Design review of an antibody Fv against a YCII-related protein

The target is a YCII-related protein from Mycobacteriales, and the sequence used may be a single domain of it: MHYALLLNNAEPEPGDVPEQVIREMQEAMAAYTEALHSAGVFVAAEIMEPIAQTKTVTRRDGELRVQDGPFAETRESLAGVFVIDVPDEDAALAWAERHPATQYAVLEVRRVAASCVDGSWAS

Its site is formed mostly by helices and adjoining loops, and mixes charged and polar side chains with nonpolar surface.

The starting Fv is: VH: QITLKESGPTLVKPTQTLTLTCTVSGFSLYIAAVHWIRQPPGKALEWLGVIYYNDDKDYNAAFMSRLTITKDNSKNQVVLTMNNMDPVDTATYYCARVAYIGNAIGYWGQGTLVTVSS VL: DIQMTQSPSSLSASVGDRVTITCKASQDIINVLAWYQQKPGKAPKLLIYDASNRFTGVPDRFSGSGYGTDFTFTISSLQPEDIATYFCQQTRSLPWTFGQGTKLEIK

In silico complex, binder last:
Amino acid sequence: MHYALLLNNAEPEPGDVPEQVIREMQEAMAAYTEALHSAGVFVAAEIMEPIAQTKTVTRRDGELRVQDGPFAETRESLAGVFVIDVPDEDAALAWAERHPATQYAVLEVRRVAASCVDGSWAS
Amino acid sequence: QITLKESGPTLVKPTQTLTLTCTVSGFSLYIAAVHWIRQPPGKALEWLGVIYYNDDKDYNAAFMSRLTITKDNSKNQVVLTMNNMDPVDTATYYCARVAYIGNAIGYWGQGTLVTVSS
Amino acid sequence: DIQMTQSPSSLSASVGDRVTITCKASQDIINVLAWYQQKPGKAPKLLIYDASNRFTGVPDRFSGSGYGTDFTFTISSLQPEDIATYFCQQTRSLPWTFGQGTKLEIK
Repeated sequence: MHYALLLNNAEPEPGDVPEQVIREMQEAMAAYTEALHSAGVFVAAEIMEPIAQTKTVTRRDGELRVQDGPFAETRESLAGVFVIDVPDEDAALAWAERHPATQYAVLEVRRVAASCVDGSWAS
Repeated sequence: QITLKESGPTLVKPTQTLTLTCTVSGFSLYIAAVHWIRQPPGKALEWLGVIYYNDDKDYNAAFMSRLTITKDNSKNQVVLTMNNMDPVDTATYYCARVAYIGNAIGYWGQGTLVTVSS
Repeated sequence: DIQMTQSPSSLSASVGDRVTITCKASQDIINVLAWYQQKPGKAPKLLIYDASNRFTGVPDRFSGSGYGTDFTFTISSLQPEDIATYFCQQTRSLPWTFGQGTKLEIK
């Protein structure tokens, strides 16, 4: 079963995080991803650019709108996603507990209802 | 360099309140949790509690009724307050930060010995 | 709470010896276990995370293994500077809990 690990945090201001800490975070993410690969449960991981680069696309009353910034002003926003393939929710939670981001972000764990691969949907 | 340093009184009388300050450097409290851990002389380490980046807190249930952790991100300070001290609370008190790799405690303060005695 | 039981409580060995320390958890902690070295009057120092991975700068002679509830820490060839107390710790769930330590001495 596929589970999504959704990373949400309050983005620090540019320059507020020392470069050494950024490298420490990157090294931890690489080690976590390697652990997922070694266990055969890794599907995908994506880390987002800063929320300031967001464009919002909506359609209201038939009118398309493209706007700078997120749809809602929130303190914490999506910063990344991991998708893992594990037997059950307990296994997914065990991997989420080991995620390096739990010390500086909130992880949401959600079962994937359906996946699309090369234009073909499967559940 | 990432550092943590505990400061506060080294001698406290029974029933008094202990206040310890952890001053951090080389990282931001906006993006890290700080843990408090103590070690009674010759005994195992005891985890006391944590304050997260967003001010959420978890306390060890054994100490929860008399323990408070607060912080000031702009001052790089985390404060431990423990009420109603007893001689069994004599220990070295550490503040600590998890290394992001492995979720293990990679950075420890030097520790401060607090003696609770009449 | 998850109880961590460590053995032996003390150990005496010669330089060059292989040293083994064990740690047992009262509940399944997967591999979420760390090993620390603590010298007298000093804070603990992280050696092993996730049961088997060496932390940055830790010599190859230190290793760990285990999964579930039973964990082993090994020094393959004991050196004079390895005199210390060694602790295991589980980080699977709060409260974090530690083994009582193994005091290692050189004959």

Residues are numbered sequentially along each chain, not by an antibody scheme. All structures and effects here are computed predictions, and none has been measured in a lab.

The first trial is heavy-chain Y107→R, in CDR-H3, where the tyrosine lies against target E24 and hydrogen-bonds to it. The substitution is predicted to be very damaging. The variant has no reliable pose, so its contacts cannot be read. Arginine might seem a natural partner for glutamate, but the shape and reach of the aromatic side chain probably matter more here than charge.

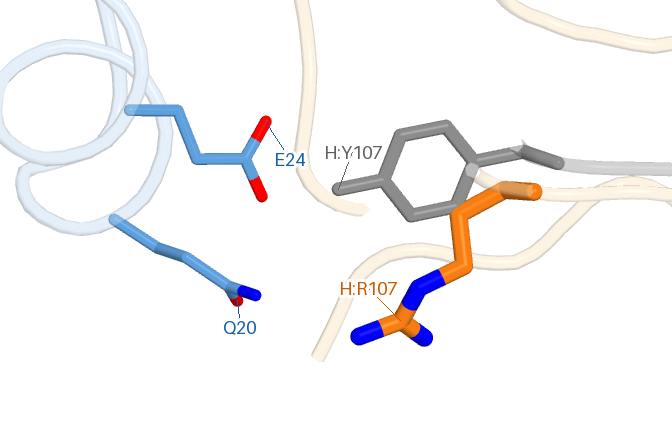
Heavy-chain Y107→R is shown near target Q20 and E24, with the old side chain gray, the new one orange and the target residues blue. Each close-up shows one of several predicted models, with close polar atoms joined by dashes; only those that persist from model to model count as bonds in the text.

Again from the starting design, the second trial makes heavy-chain I101→R. This CDR-H3 isoleucine rests on target A28 and A31. The variant ranks far worse and cannot be placed on the target with confidence. These alanines form a nonpolar patch on a helix, which likely offers nothing to offset the cost of burying a long, charged side chain.

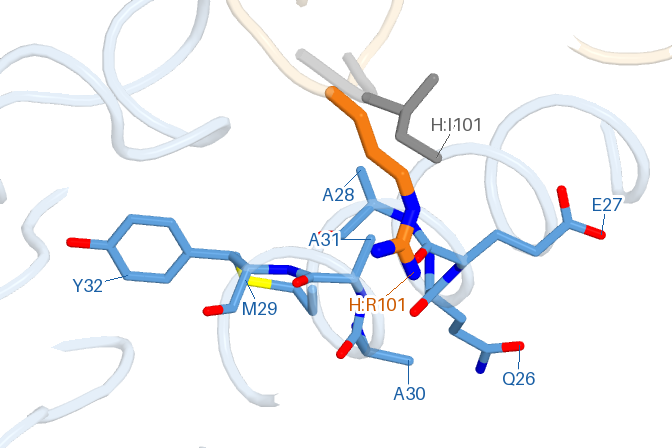
Heavy-chain I101→R is overlaid on the earlier design's pose, beside target Q26 through Y32.

Heavy-chain Y53→F, the third trial, removes the hydroxyl from a CDR-H2 tyrosine that hydrogen-bonds to target E76 and contacts target Y104 and A105. The predicted effect is positive, and this variant becomes the running best. F53 loses the bond, keeps the other contacts and also reaches target Q103, while heavy-chain I31 now meets target Y104. Without its hydroxyl, the ring may settle more snugly against this loop.

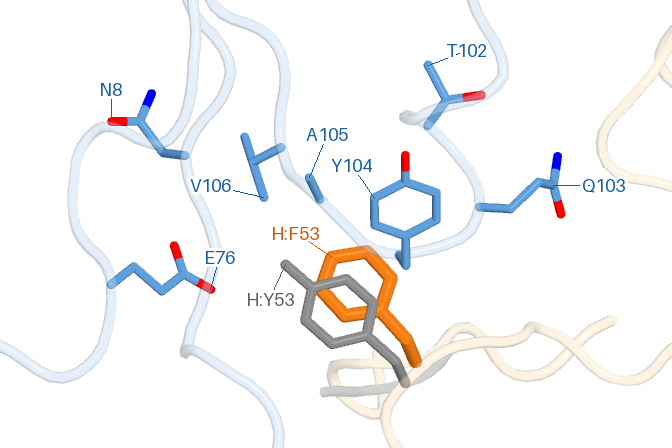
Heavy-chain Y53→F is shown with target residues including E76, Q103, Y104 and A105.

The fourth trial tests light-chain R92→S in CDR-L3, replacing an arginine that forms a salt bridge with target E97. It is predicted to be harmless but brings no gain, so R92 stays. The serine makes no lasting contact with the target. The bridge apparently contributes little, perhaps because water satisfies both charges about as well.

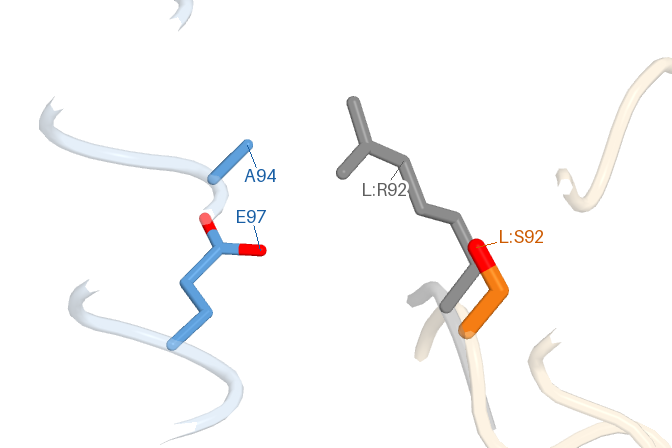
Light-chain R92→S is shown near target A94 and E97.

In the fifth trial, heavy-chain R97→S makes the same exchange in CDR-H3, where the arginine is salt-bridged to target E24. This is predicted to be severely harmful, and the running best stands. No dependable pose emerges. Serine is short and uncharged, and the likely explanation is that pairing with E24 helps anchor the whole loop.

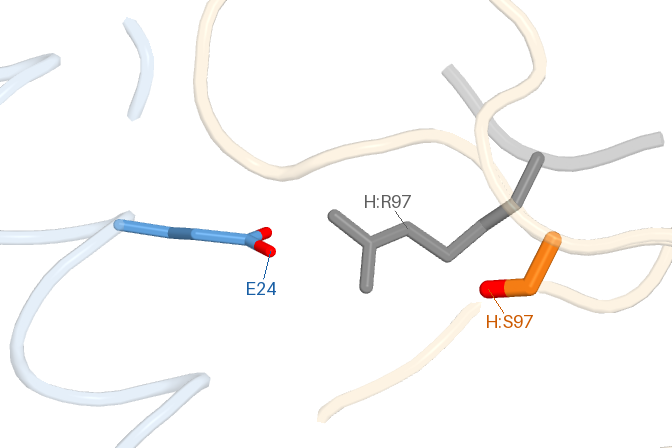
Heavy-chain R97→S is shown beside target E24.

The sixth trial combines heavy-chain A33→N and I101→F. A33, in CDR-H1, only grazes target Q103, while I101 covers target A28 and A31. The pair ranks far below the running best and is dropped, with its placement on the target left uncertain. Both substitutions add bulk where there may be little room, but either could be responsible.

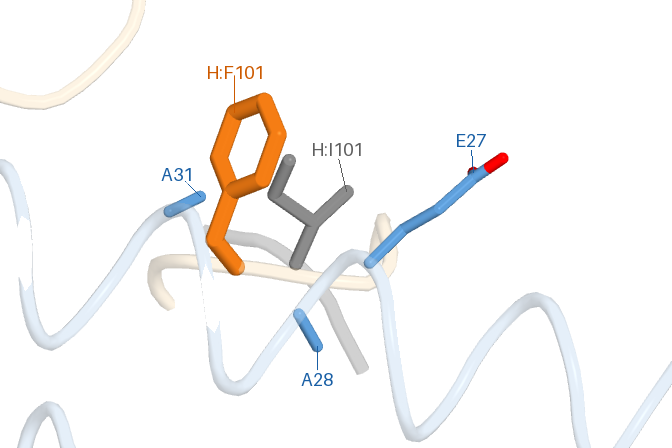
Heavy-chain I101→F is shown with target E27, A28 and A31.

Heavy-chain I31→N and V98→H make up the seventh trial. I31, in CDR-H1, nestles against target V17, M25 and Y104, and V98, in CDR-H3, against target Q103. The predicted effect is neutral, and neither is kept. N31 retains only Y104, while H98 adds a hydrogen bond to its contact with Q103, and light-chain T56 gains one to target E27. On the heavy chain, S28 leaves target D16, Y100 loses its backbone bond to target E24, and N103 loses its bond to target Q103. These gains and losses may roughly cancel.

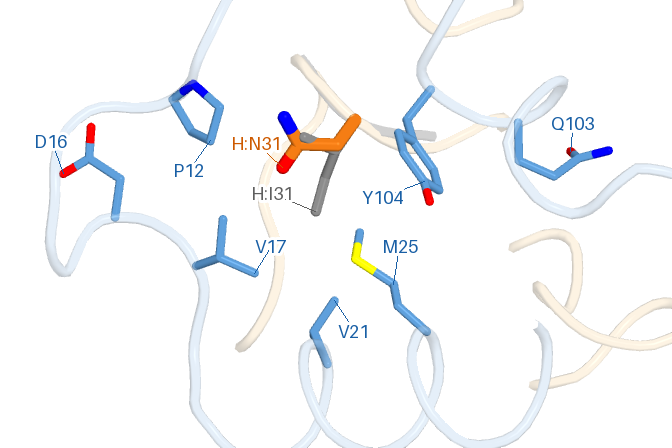
Heavy-chain I31→N is shown among target residues including V17, M25 and Y104.

The eighth trial makes heavy-chain I31→V and V98→L, again altering the residue on target V17, M25 and Y104 and the one on target Q103. Together they are predicted to be tolerated, leaving the running best unchanged. Both new side chains keep the old partners. The backbone of heavy-chain A99 gains a hydrogen bond to target Q103, and heavy-chain S28 loses touch with target D16. These positions seem to accommodate modest changes in size, at least in combination.

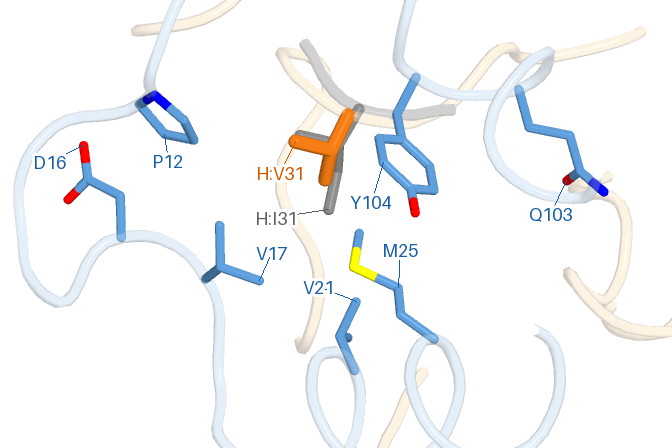
Heavy-chain I31→V is shown among target residues including V17, V21, M25 and Y104.

The ninth trial is heavy-chain N103→R. This CDR-H3 asparagine hydrogen-bonds to target Q103 and to the backbone of target E97. The variant ranks level with the running best and is not adopted. Arginine gives up those bonds and lies along target R98, bringing like charges close together. The added contact may compensate for the repulsion and the lost bonds.

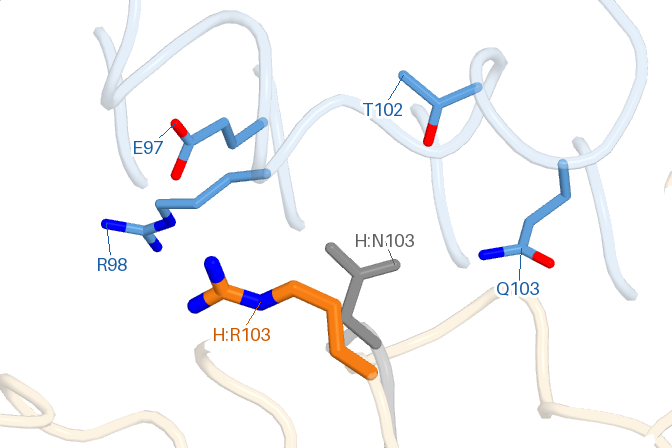
Heavy-chain N103→R is shown with target E97, R98, T102 and Q103.

Light-chain T91→Y, the tenth trial, enlarges a CDR-L3 residue that has no consistent contact with the target. The substitution is predicted to be helpful and joins heavy-chain F53 in the running best. Y91 merely brushes target R98, which is too little contact to explain the gain.

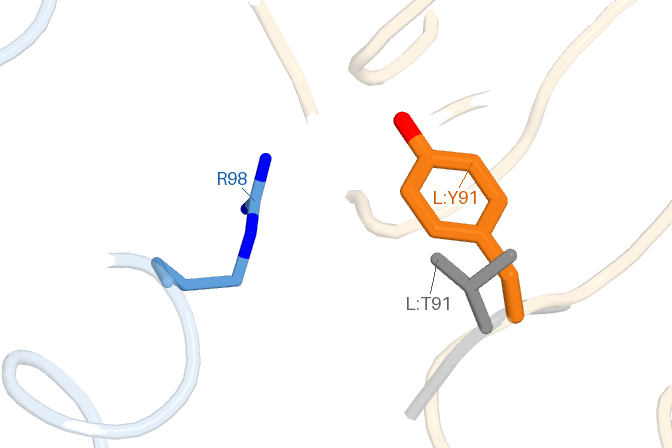
Light-chain T91→Y is shown beside target R98.

The eleventh trial pairs heavy-chain Y30→N with heavy-chain N103→Q. Y30, in CDR-H1, makes glancing contact with target D16, and N103 at this point hydrogen-bonds to target Q103 and the backbone of target R98. The combination is predicted to be advantageous, and both are carried forward. N30 hydrogen-bonds to D16. The new glutamine keeps the asparagine's bonds, adds one to target T102 and fits against target Q103. A compact amide may suit D16, and a longer one may reach further into the polar patch, but their contributions cannot be separated.

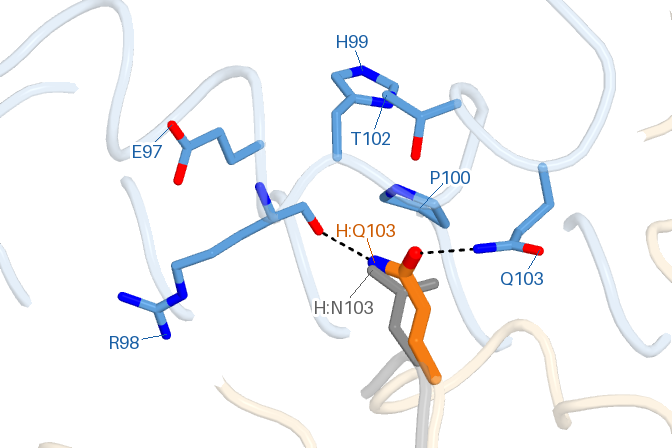
Heavy-chain N103→Q is shown with target residues including R98, T102 and Q103.

In the twelfth trial, heavy-chain I101→V trims a carbon from the side chain resting on target A28 and A31. It ranks about the same as the running best, which keeps isoleucine. Valine still contacts A28 but no longer A31. Taken with the arginine and phenylalanine variants, this suggests that a compact aliphatic residue is sufficient here, even without covering the whole patch.

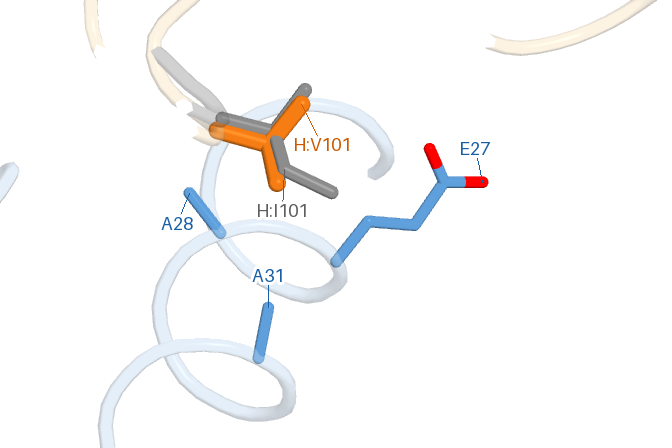
Heavy-chain I101→V is shown with target E27, A28 and A31.

The thirteenth trial changes neighbours in CDR-H3, heavy-chain A99→Y and Y100→R. A99 scarcely reaches target E24, whereas Y100 sits against target E24, M25, Q103 and Y104 and hydrogen-bonds to E24 through its own backbone. The predicted effect is strongly negative, and both are discarded. With no trustworthy pose the cause stays open: it could be crowding at position 99, loss of the ring at position 100, or both.

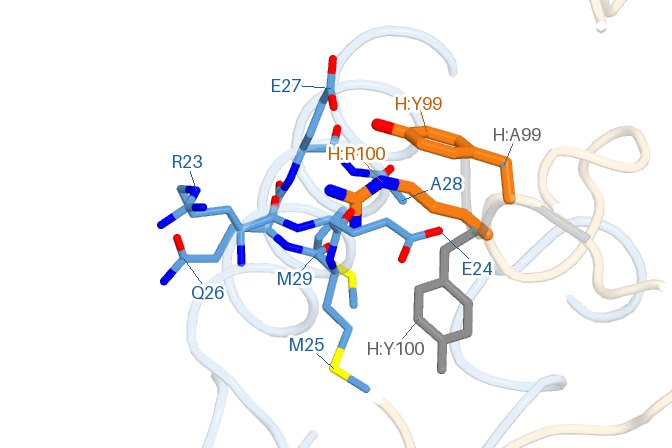
Heavy-chain A99→Y and Y100→R are overlaid on the earlier design's pose, beside target R23 through M29.

Heavy-chain S28→G, the fourteenth trial, removes a CDR-H1 side chain that touches target D16. It is predicted to make no real difference, and S28 is retained. Glycine has no stable contact with the target, so the serine's contact appears dispensable, in keeping with its loss in the seventh and eighth trials.

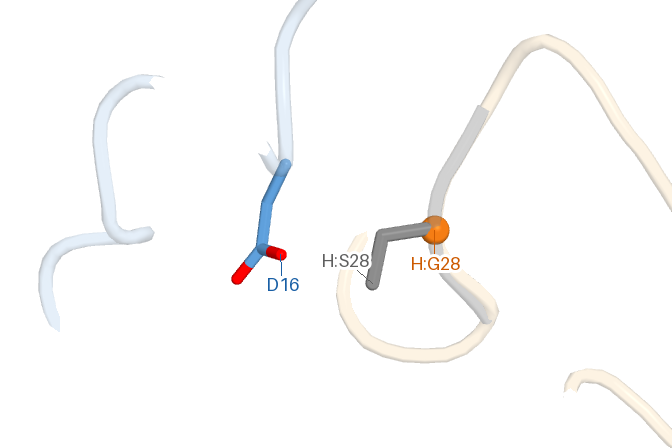
Heavy-chain S28→G is shown beside target D16.

The fifteenth trial combines heavy-chain Y100→R with light-chain R92→G. Y100 contacts target E24, M25, Q103 and Y104, while R92 by now only skims target E97. The variant ranks far worse, yields no reliable pose and is set aside. Y100→R is the likelier cause, since it appears in both this loss and the thirteenth trial's, and light-chain position 92 accepts serine in the fourth. It is never tested alone, however, and glycine could also loosen CDR-L3.

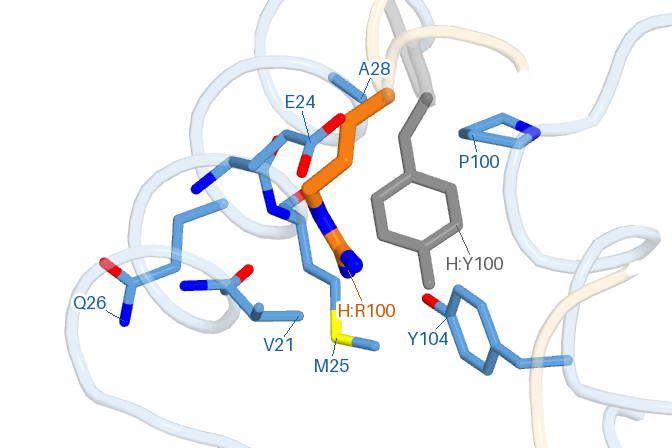
Heavy-chain Y100→R is overlaid on the earlier design's pose, among target residues including V21, E24, M25 and Y104.

The best design overall is that of the eleventh trial, carrying heavy-chain Y30→N, Y53→F and N103→Q and light-chain T91→Y. It ranks far better than the start, although its predicted interface is only moderately confident.

Its sequence is: VH: QITLKESGPTLVKPTQTLTLTCTVSGFSLNIAAVHWIRQPPGKALEWLGVIYFNDDKDYNAAFMSRLTITKDNSKNQVVLTMNNMDPVDTATYYCARVAYIGQAIGYWGQGTLVTVSS VL: DIQMTQSPSSLSASVGDRVTITCKASQDIINVLAWYQQKPGKAPKLLIYDASNRFTGVPDRFSGSGYGTDFTFTISSLQPEDIATYFCQQYRSLPWTFGQGTKLEIK

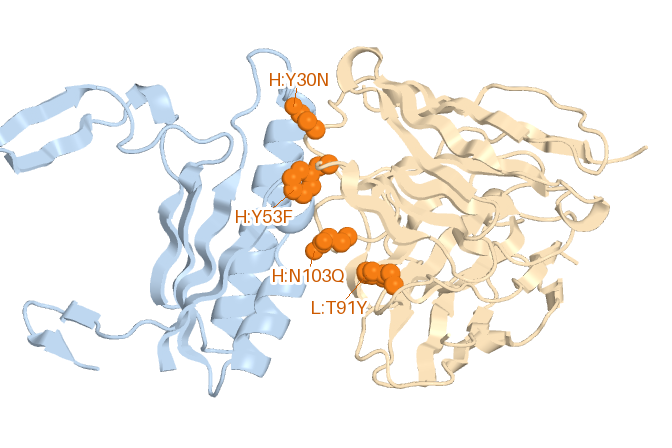
The whole final complex is shown with the target pale blue, the binder pale orange and the side chains that differ from the start as orange spheres.

The predictions favor an interface carried by the heavy chain, chiefly CDR-H3. Target E24 is best met by a salt bridge from heavy-chain R97, with heavy-chain Y107 and Y100 alongside it and the ring of Y100 extending to target M25, Q103 and Y104. Target A28 and A31 suit a compact aliphatic residue at heavy-chain 101, and the target stretch from Q103 to A105 prefers phenylalanine to tyrosine at heavy-chain 53. Asparagine at heavy-chain 30 and glutamine at heavy-chain 103 are favored as a pair, supplying hydrogen bonds to target D16 and the patch around target T102. Tyrosine is favored at light-chain 91, for reasons that remain unclear.

Heavy-chain 28, 31 and 98 and light-chain 92 show some latitude. The changes to avoid are trading heavy-chain R97 for a small neutral residue, enlarging heavy-chain 33 and 101 together, and placing arginine at heavy-chain 101, 107 or probably 100, even though acidic target residues lie nearby.